User: The target is the acyl carrier protein (PedN-like protein) from Profftella.

Target sequence: MTKNNIFNVIKKNILDTLPKISPHIISYEKKLVDLGANSVDRIEIIIMSMKDLNIKIPLLNFSKVSTIEDLINVFFAKLN

Starting antibody Fv, numbered sequentially along each chain: VH: QVQLQQSGAELVKPGASVKLSCKASGYTSRRRSVYWVKQRPGQGLEWIGEIDPYNGKTNFNEKFKSKATLTVDKSSSTAYMQLSSLTSEDSAVYYCTRLFIMAYWGQGTLVTVSA VL: DIQMTQSPASLSVSVGETVTITCRASENIGGYLAWYQQKQGKSPQLLVYAASNLKDGVPSRFSGSGSGTQYSLKINSLQSEDFGSYYCQHRDGGVVTFGGGTKLEIK

This is the structural model for those sequences.
């Protein structure tokens, strides 16, 4: 699983949770909060992305996730 | 913001069926499940099951597998739960909720099963 | 299926007191635990998700803690609007399990 494949999974879940966001503003360096995700939206995106990737990570492991790249790196480490 | 509007109270006879509705507004996720929860008077919360509104797949608490049928109407953003072969044990408030962490709740529908 | 044991079942307390409600899981649930408040005649409302994160808008007198099999909800300096029922809930993609509830009553 490549980082770009993981990014595309996260992007789909961002758009599903925040349907008014333009797809082209979603990038590795963006913070979920800067896209308008509240705390509930953030955890929903994380959980649904784990389900799509068929992985399970303790939720505490995401406490320091800020950017989409941070999230990609957590998932990438679990998958590789 | 997400709002979940549930159908009104039902007074029904034993052995009948009832169909409850839950309409979402301000939120149109095609991949987010709708969850159903039962609460008998003075009792705790009990998960019934969930339905994925995109593909219609369901997951049930084994206790409710033969009692409840879950469906969705994508065009109206409405989920439904039909309860069959009603008994007094089915008298309860029924909630719909959304998101994995059940952050959004409908107002509940009171079902009273009375001879 | 995972069993959730919540205690106490009820508690009679005064405004200004500090209360702690506990949930024990039958196995390690990895922080996949939420707390809900239900006021009389109302729907449950999410207070805490992922064991320790307050939902936006929840007063800071509420806090969640715990890991593994042991989790707690603490209410510091109880207010009159805090009376009602409280439920823990576990879910990790399979069965959803609620604790038996704690009814918090004014003394």
């Amino acid at each position: 699983m490549t980082k770009n494949n993981i990014f595309n999974v996260i992007k789909k879940n961002i758009l599903d949770t925040l349907p008014k966001i333009s797809p082209h503003i979603i990038s590795y360096e963006k913070k979920l909060v800067d896209l308008g995700a509240n705390s509930v939206d953030r955890i929903e995106i994380i959980i649904m992305s784990m389900k799509d990737l068929n992985i399970k990570i303790p939720l505490l492991n995401f406490s320091k996730v800020s950017t989409i790249e941070d999230l990609i790196n957590v998932f990438f480490a679990k998958l590789n | 913001q997400v709002q979940l509007q549930q159908s009104g109270a039902e007074l029904v006879k034993p052995g009948a069926s009832v169909k409850l509705s839950c309409k979402a507004s301000g939120y149109t996720s095609r991949r987010r499940s709708v969850y159903w929860v039962k609460q008998r008077p003075g009792q705790g919360l009990e998960w019934i099951g969930e339905i994925d509104p995109y593909n219609g797949k369901t997951n049930f608490n084994e206790k409710f597998k033969s009692k409840a049928t879950l469906t969705v109407d994508k065009s109206s953003s409405t989920a439904y739960m039909q309860l069959s072969s009603l008994t007094s044990e089915d008298s309860a408030v029924y909630y719909c909720t959304r998101l994995f962490i059940m952050a959004y709740w409908g107002q509940g529908t009171l079902v009273t099963v009375s001879a | 299926d995972i069993q959730m044991t919540q205690s106490p079942a009820s508690l009679s307390v005064s405004v200004g007191e500090t209360v702690t409600i506990t949930c024990r899981a039958s196995e390690n649930i990895g922080g996949y635990l939420a707390w809900y408040q239900q006021k009389q005649g109302k729907s449950p409302q999410l207070l805490v998700y992922a064991a320790s994160n307050l939902k936006d808008g929840v007063p800071s007198r509420f806090s969640g803690s715990g890991s593994g099999t042991q989790y707690s909800l603490k209410i510091n300096s109880l207010q009159s609007e805090d009376f009602g029922s409280y439920y823990c809930q576990h879910r990790d993609g399979g069965v959803v399990t609620f604790g038996g509830g704690t009814k918090l009553e004014i003394k």

All structures and outcomes here are computed predictions, not laboratory measurements.

The first candidate carries heavy L99N. What does it do?

Advisor: Heavy Leu99, in CDR-H3, rests against the target's Glu44. The mutation is predicted to leave binding about the same. Asparagine keeps that contact and adds a hydrogen bond to it, while heavy Tyr104 meets target Val40. These additions bring no clear advantage here, so the starting design remains the incumbent.

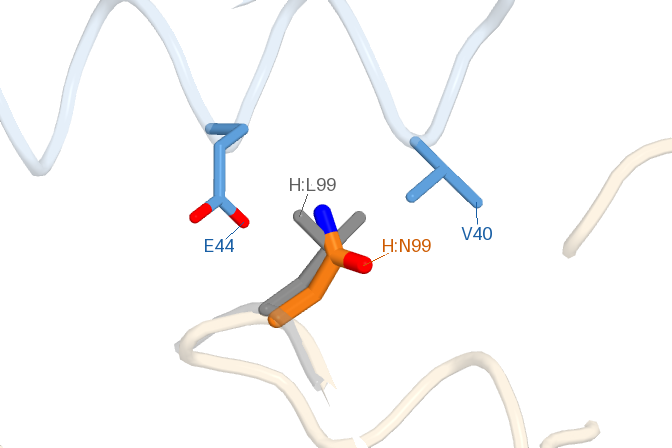
Heavy L99N is shown with target Val40 and Glu44, with the old side chain gray, the new one orange and target residues blue. Here and below, any dashes link polar atoms that lie close in one sampled model; the text goes by what most predictions agree on, which may be fewer bonds.

User: What about light G31D?

Advisor: Light Gly31, in CDR-L1, only grazes target Leu59. Predicted binding hardly moves, and the incumbent stays. Aspartate brushes target Leu59 and Leu60, whose hydrocarbon side chains probably offer its charge nothing useful.

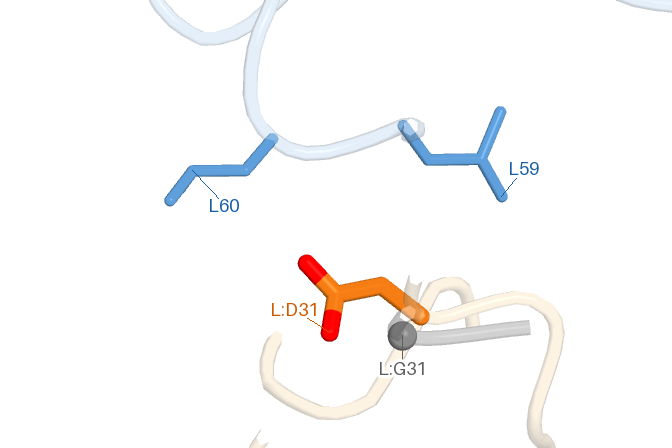
Light G31D appears beside target Leu59 and Leu60.

User: How does a candidate with light N53K and K55R fare?

Advisor: Both sit in CDR-L2, where light Asn53 has no consistent target contact and light Lys55 leans on target Val40. Together, the mutations are predicted to boost binding, and this candidate becomes the incumbent. Light Lys53 just reaches target Ser63, light Arg55 keeps the Val40 contact, and light Asp56 settles against target Ser39. The loop may be better seated overall, but neither mutation can take the credit alone.

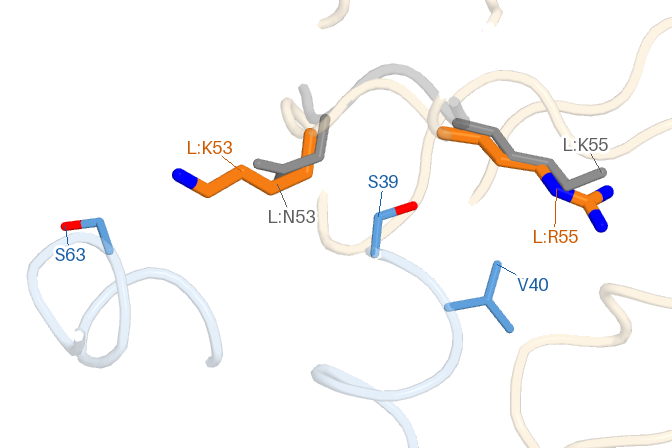
Light K55R and N53K are drawn with target Ser39, Val40 and Ser63.

User: And heavy A103G together with light G30K?

Advisor: Heavy Ala103, in CDR-H3, sits against target Val40, while light Gly30, in CDR-L1, skims target Pro58 and Leu59. This pair is predicted to diminish binding and is not kept. Heavy Gly103 makes only faint contact with Val40, and light Lys30 grazes Pro58 alone. Losing the alanine methyl may loosen the fit, or replacing a flexible glycine may strain the light loop; the two effects cannot be separated.

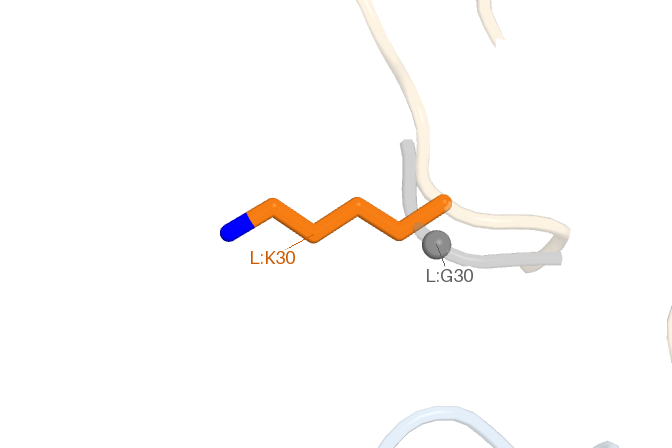
Light G30K is shown, with no target residue near enough to draw.

User: What happens with light D56Y?

Advisor: Light Asp56, in CDR-L2, nestles against target Ser39, with hydrogen bonds involving the backbone of each residue. Tyrosine is predicted to diminish binding sharply, so aspartate stays. The ring scarcely reaches Ser39, and new hydrogen bonds from light Tyr49 to that serine and from heavy Arg32 to the backbone of target Asn13 do not compensate. A short, acidic side chain seems to suit this polar spot much better than a bulky aromatic one.

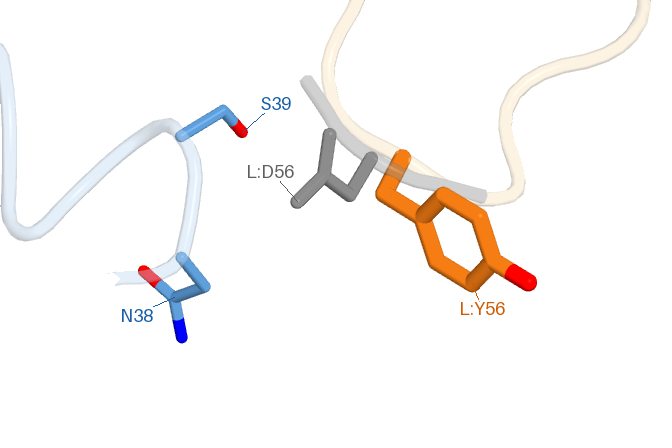
Light D56Y is seen near target Asn38 and Ser39.

User: What does light Y49F do?

Advisor: Light Tyr49 is a framework residue lying against target Ser39 and Ile43. Binding is expected to be essentially unchanged, and the incumbent holds. Phenylalanine keeps both contacts, suggesting that the hydroxyl is dispensable. Elsewhere, light Asp56 loses part of its hold on Ser39, while heavy Arg32 gains a hydrogen bond to the backbone of target Asn13.

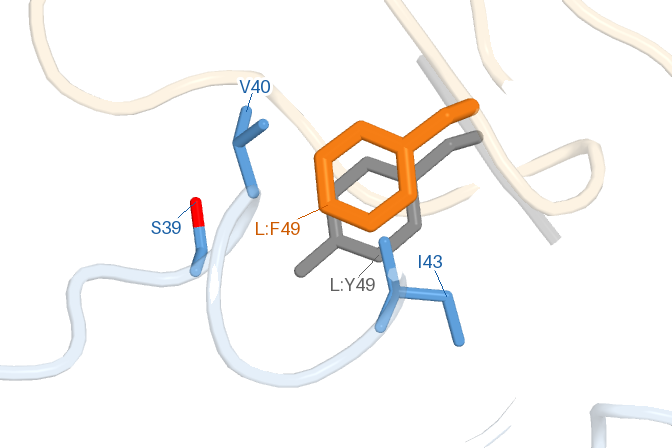
Light Y49F is pictured with target Ser39, Val40 and Ile43.

User: And light Y49Q, at the same position?

Advisor: This removes the whole ring that meets target Ser39 and Ile43. Again the prediction is for little change in binding, so tyrosine is retained. Glutamine still contacts Ile43 and forms a hydrogen bond to the Ser39 backbone. The position appears to accept either an aromatic ring or a polar side chain that reaches the same patch.

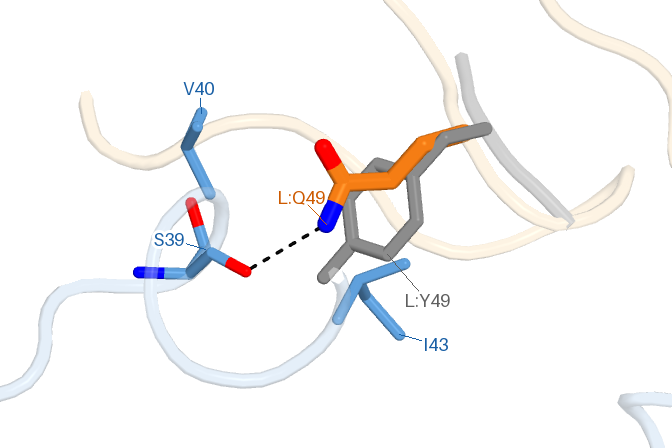
Light Y49Q appears with target Ser39, Val40 and Ile43.

User: How about heavy F100H?

Advisor: In the incumbent, heavy Phe100 of CDR-H3 lies across target Ile47 and Met48, and its backbone hydrogen-bonds to target Glu44. The mutation is predicted to diminish binding greatly and is dropped. Histidine preserves the backbone bond and the Ile47 contact but loses Met48. Light Asp92 also sits less snugly against target Lys56, though light Tyr49 gains a bond to the backbone of target Ser39. The smaller, more polar ring is probably a poor match for this greasy stretch of helix.

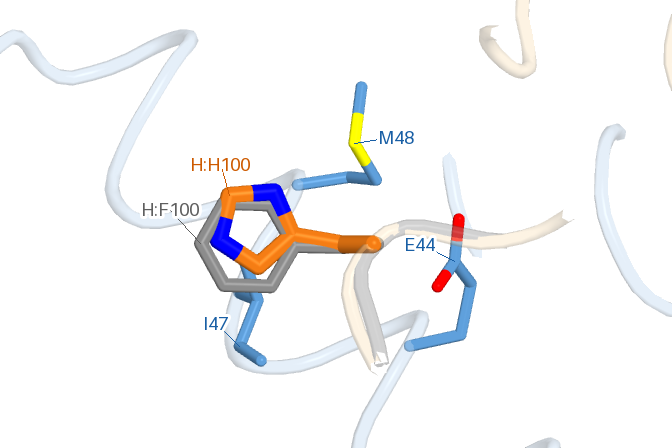
Heavy F100H is drawn alongside target Glu44, Ile47 and Met48.

User: What if heavy L99N is made on the current incumbent?

Advisor: Heavy Leu99 still rests against target Glu44, now in a design carrying light Lys53 and Arg55. This time the mutation is predicted to boost binding, and it joins the incumbent. Asparagine again keeps the contact and adds a hydrogen bond, and an amide is a plausible partner for a carboxylate. Yet the same bond brings no clear gain in the starting design, so it cannot be the whole explanation. The benefit seems to depend on the light chain mutations, in a way the contacts do not reveal.

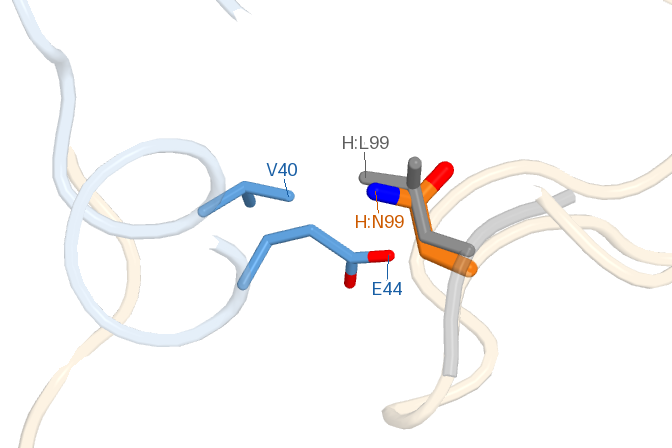
Heavy L99N is shown next to target Val40 and Glu44.

User: What comes of light Y32L?

Advisor: Light Tyr32, in CDR-L1, spreads over target Lys56, Pro58 and Leu59 and hydrogen-bonds to the backbone of target Ile57. Leucine is predicted to diminish binding severely, leaving the incumbent in place. Of those contacts, only Leu59 survives. Also lost are the backbone bond between light Gly30 and Leu59, the bond from heavy Asn99 to target Glu44, and the close fit of light Asp56 on target Ser39. Hydrophobicity alone apparently cannot replace a broad ring tipped with a hydroxyl.

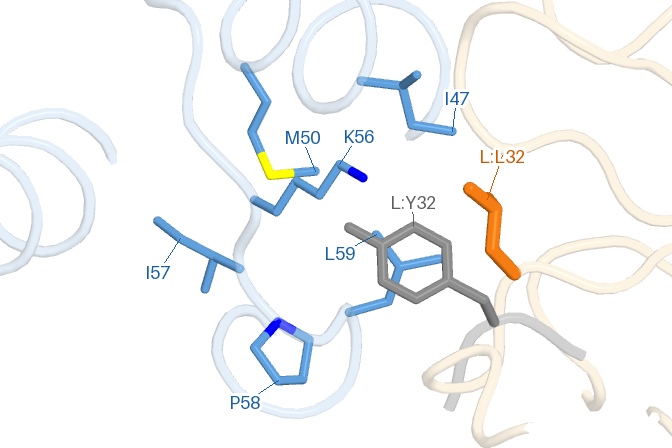
Light Y32L is seen among target Ile47, Met50, Lys56, Ile57, Pro58 and Leu59.

User: And light Y32Q?

Advisor: This replaces the same tyrosine, which covers the target loop from Lys56 to Leu59. It too is predicted to diminish binding, though less drastically, and is set aside. Glutamine touches Leu59 and hydrogen-bonds to its backbone, which may soften the loss. The bonds from light Gly30 and heavy Asn99 disappear again, light Asp92 loosens against Lys56, and heavy Arg31 picks up target Met48. Neither replacement spans the loop as tyrosine does, which is probably why both fall short.

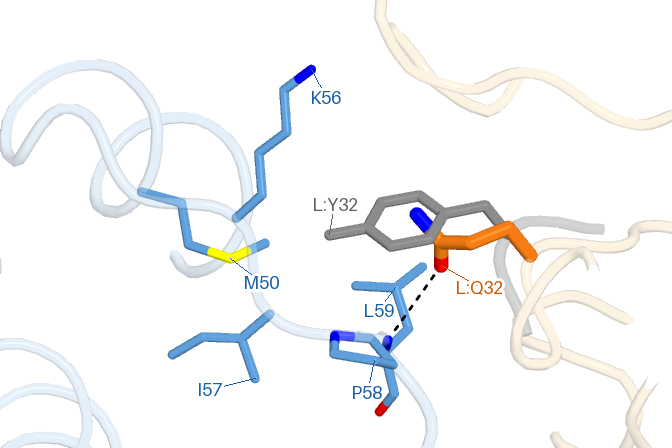
Light Y32Q is pictured with target Met50, Lys56, Ile57, Pro58 and Leu59.

User: How does the candidate with light R55Y do?

Advisor: Light Arg55, in CDR-L2, lies along target Val40. Tyrosine here is predicted to diminish binding by a wide margin, so arginine is kept. The ring still meets Val40, but heavy Tyr104 no longer does. Hydrogen bonds shift too: target Glu44 trades heavy Asn99 for the backbone of heavy Ile101, and light Asp56 bonds to target Ser39 through its side chain instead of its backbone. Unlike lysine or arginine, a rigid, neutral ring may unsettle its neighbors.

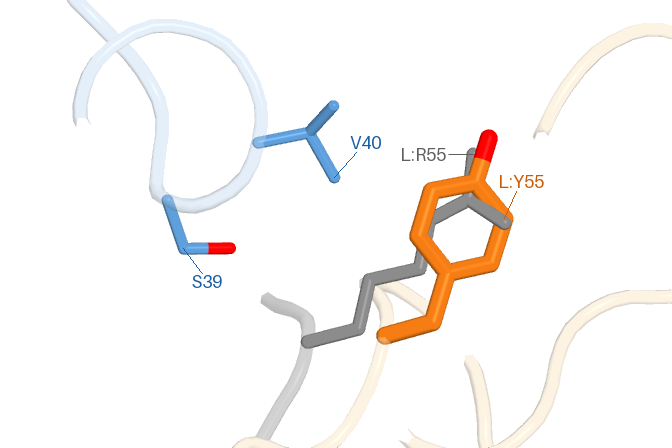
Light R55Y appears near target Ser39 and Val40.

User: What is the effect of heavy R31F?

Advisor: In the incumbent, heavy Arg31 of CDR-H1 hydrogen-bonds to target Asn13 and forms a salt bridge with target Asp52. The swap is predicted to diminish binding and is not carried forward. Phenylalanine finds no lasting contact with the target, presumably because it can supply neither the charge nor the hydrogen bond donors.

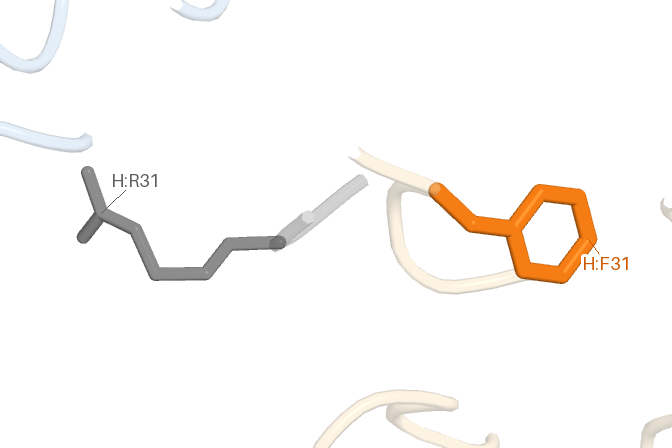
Heavy R31F is shown with the old binder laid onto the new pose and no target residue close enough to draw.

User: What about heavy R31E combined with heavy A103T?

Advisor: Heavy Arg31 reaches target Asn13 and Asp52, and heavy Ala103 touches target Val40. The combination is predicted to diminish binding strongly, and the incumbent stands. Heavy Glu31 has no stable partner, and heavy Thr103 only skims Val40. Heavy Ile101 and Tyr104 lose Val40 as well, and heavy Asn99 loses its bond to target Glu44. Light Tyr49 engages Val40 instead, and heavy Arg30 pairs with target Asp16. Charge reversal near acidic target residues and crowding by the branched threonine are both plausible causes, but neither is isolated.

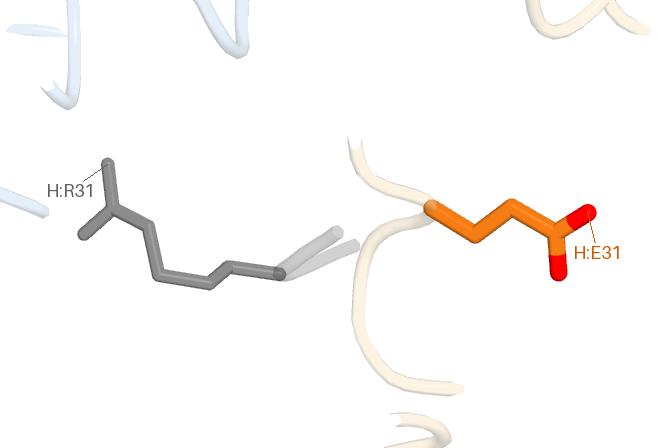
Heavy R31E is shown with the old binder overlaid on the new pose and no target residue within drawing range.

User: What does heavy I101V give?

Advisor: Heavy Ile101, in CDR-H3, contacts target Val40 and Ile43. Trimming it to valine is predicted to boost binding, making this candidate the incumbent. Valine keeps Ile43 and gives up Val40, so the contacts alone do not explain the gain. Perhaps the smaller branched side chain fits a tight space more comfortably.

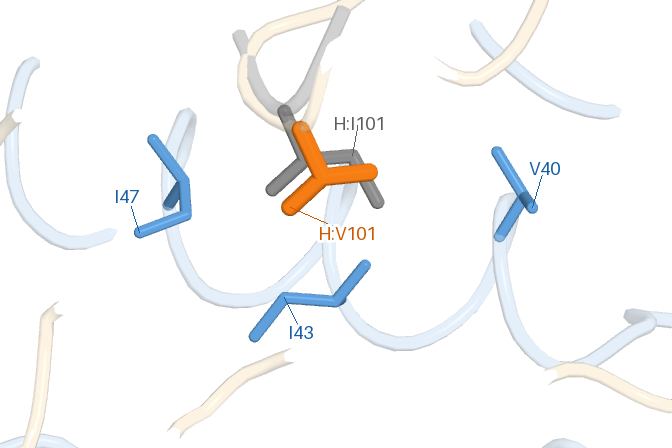
Heavy I101V is drawn with target Val40, Ile43 and Ile47.

User: And heavy V101M from there?

Advisor: Heavy Val101 sits against target Ile43. Methionine is predicted to diminish binding steeply, so valine stays. The Ile43 contact persists, but heavy Asn99 loses its fit against target Glu44. Heavy Arg31 gains a salt bridge to target Asp16, and heavy Phe100 reaches target Met48, without making up the difference. With valine ahead of both isoleucine and methionine, the site seems to favor compactness over length.

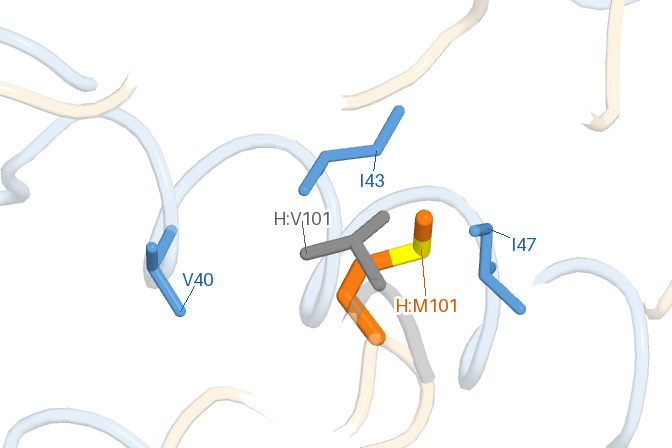
Heavy V101M is seen beside target Val40, Ile43 and Ile47.

User: How does heavy Y27I fare?

Advisor: Heavy Tyr27, in CDR-H1, leans on target Pro19 and hydrogen-bonds to the backbone of target Asp16. Predicted binding stays roughly level, and the incumbent is unchanged. Isoleucine gives up both interactions and merely brushes target Lys20, which suggests that these contacts contribute little.

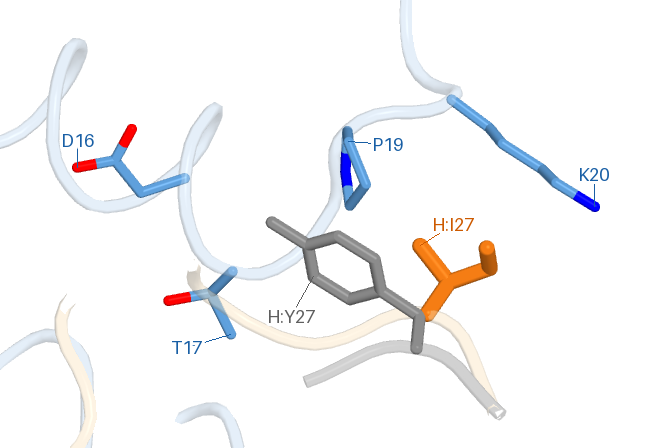
Heavy Y27I appears with target Asp16, Thr17, Pro19 and Lys20.

User: Which design comes out best overall?

Advisor: It is the incumbent carrying heavy L99N and I101V with light N53K and K55R. Together these mutations are predicted to boost binding greatly over the start, and the interface is modelled with confidence.

Final sequence: VH: QVQLQQSGAELVKPGASVKLSCKASGYTSRRRSVYWVKQRPGQGLEWIGEIDPYNGKTNFNEKFKSKATLTVDKSSSTAYMQLSSLTSEDSAVYYCTRNFVMAYWGQGTLVTVSA VL: DIQMTQSPASLSVSVGETVTITCRASENIGGYLAWYQQKQGKSPQLLVYAASKLRDGVPSRFSGSGSGTQYSLKINSLQSEDFGSYYCQHRDGGVVTFGGGTKLEIK

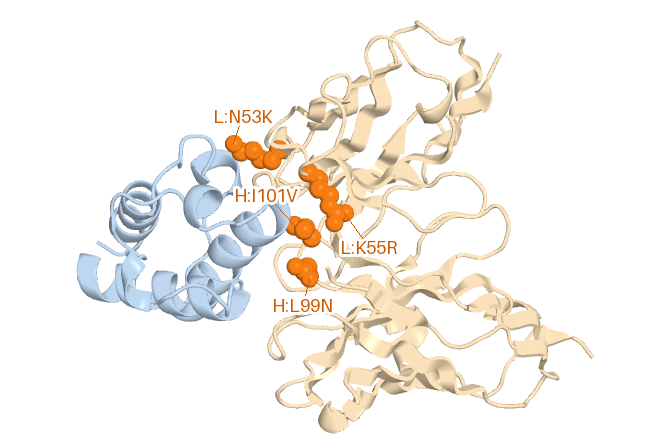
The whole final complex is shown with the target pale blue, the binder pale orange and side chains that differ from the start as orange spheres.

User: What does this target want from a binder?

Advisor: The predictions favor a closely fitted CDR-H3 on the target helix running through Val40, Ile43, Glu44 and Ile47. That means a nonpolar ring at heavy 100, a compact valine at heavy 101 and, alongside the CDR-L2 mutations, asparagine at heavy 99. Alanine looks safest at heavy 103, though its replacements come only in pairs. Arginine is preferred at heavy 31, even though its partners vary and it ends up near the like-charged target Lys12. Heavy Arg32 forms salt bridges with target Asp16 and Glu44, as light Asp92 does with target Lys56, but no candidate tests either.

In the light chain, the predictions favor Tyr32 across the target loop from Lys56 to Leu59, Asp56 beside target Ser39 and Arg42, and the flexible, positive pair of Lys53 and Arg55. Light 31, light 49 and heavy 27 tolerate the replacements tried. The changes to avoid are tyrosine at light 55 or 56, loss of the ring at light 32, histidine at heavy 100, a long side chain at heavy 101 and removal of the positive charge at heavy 31.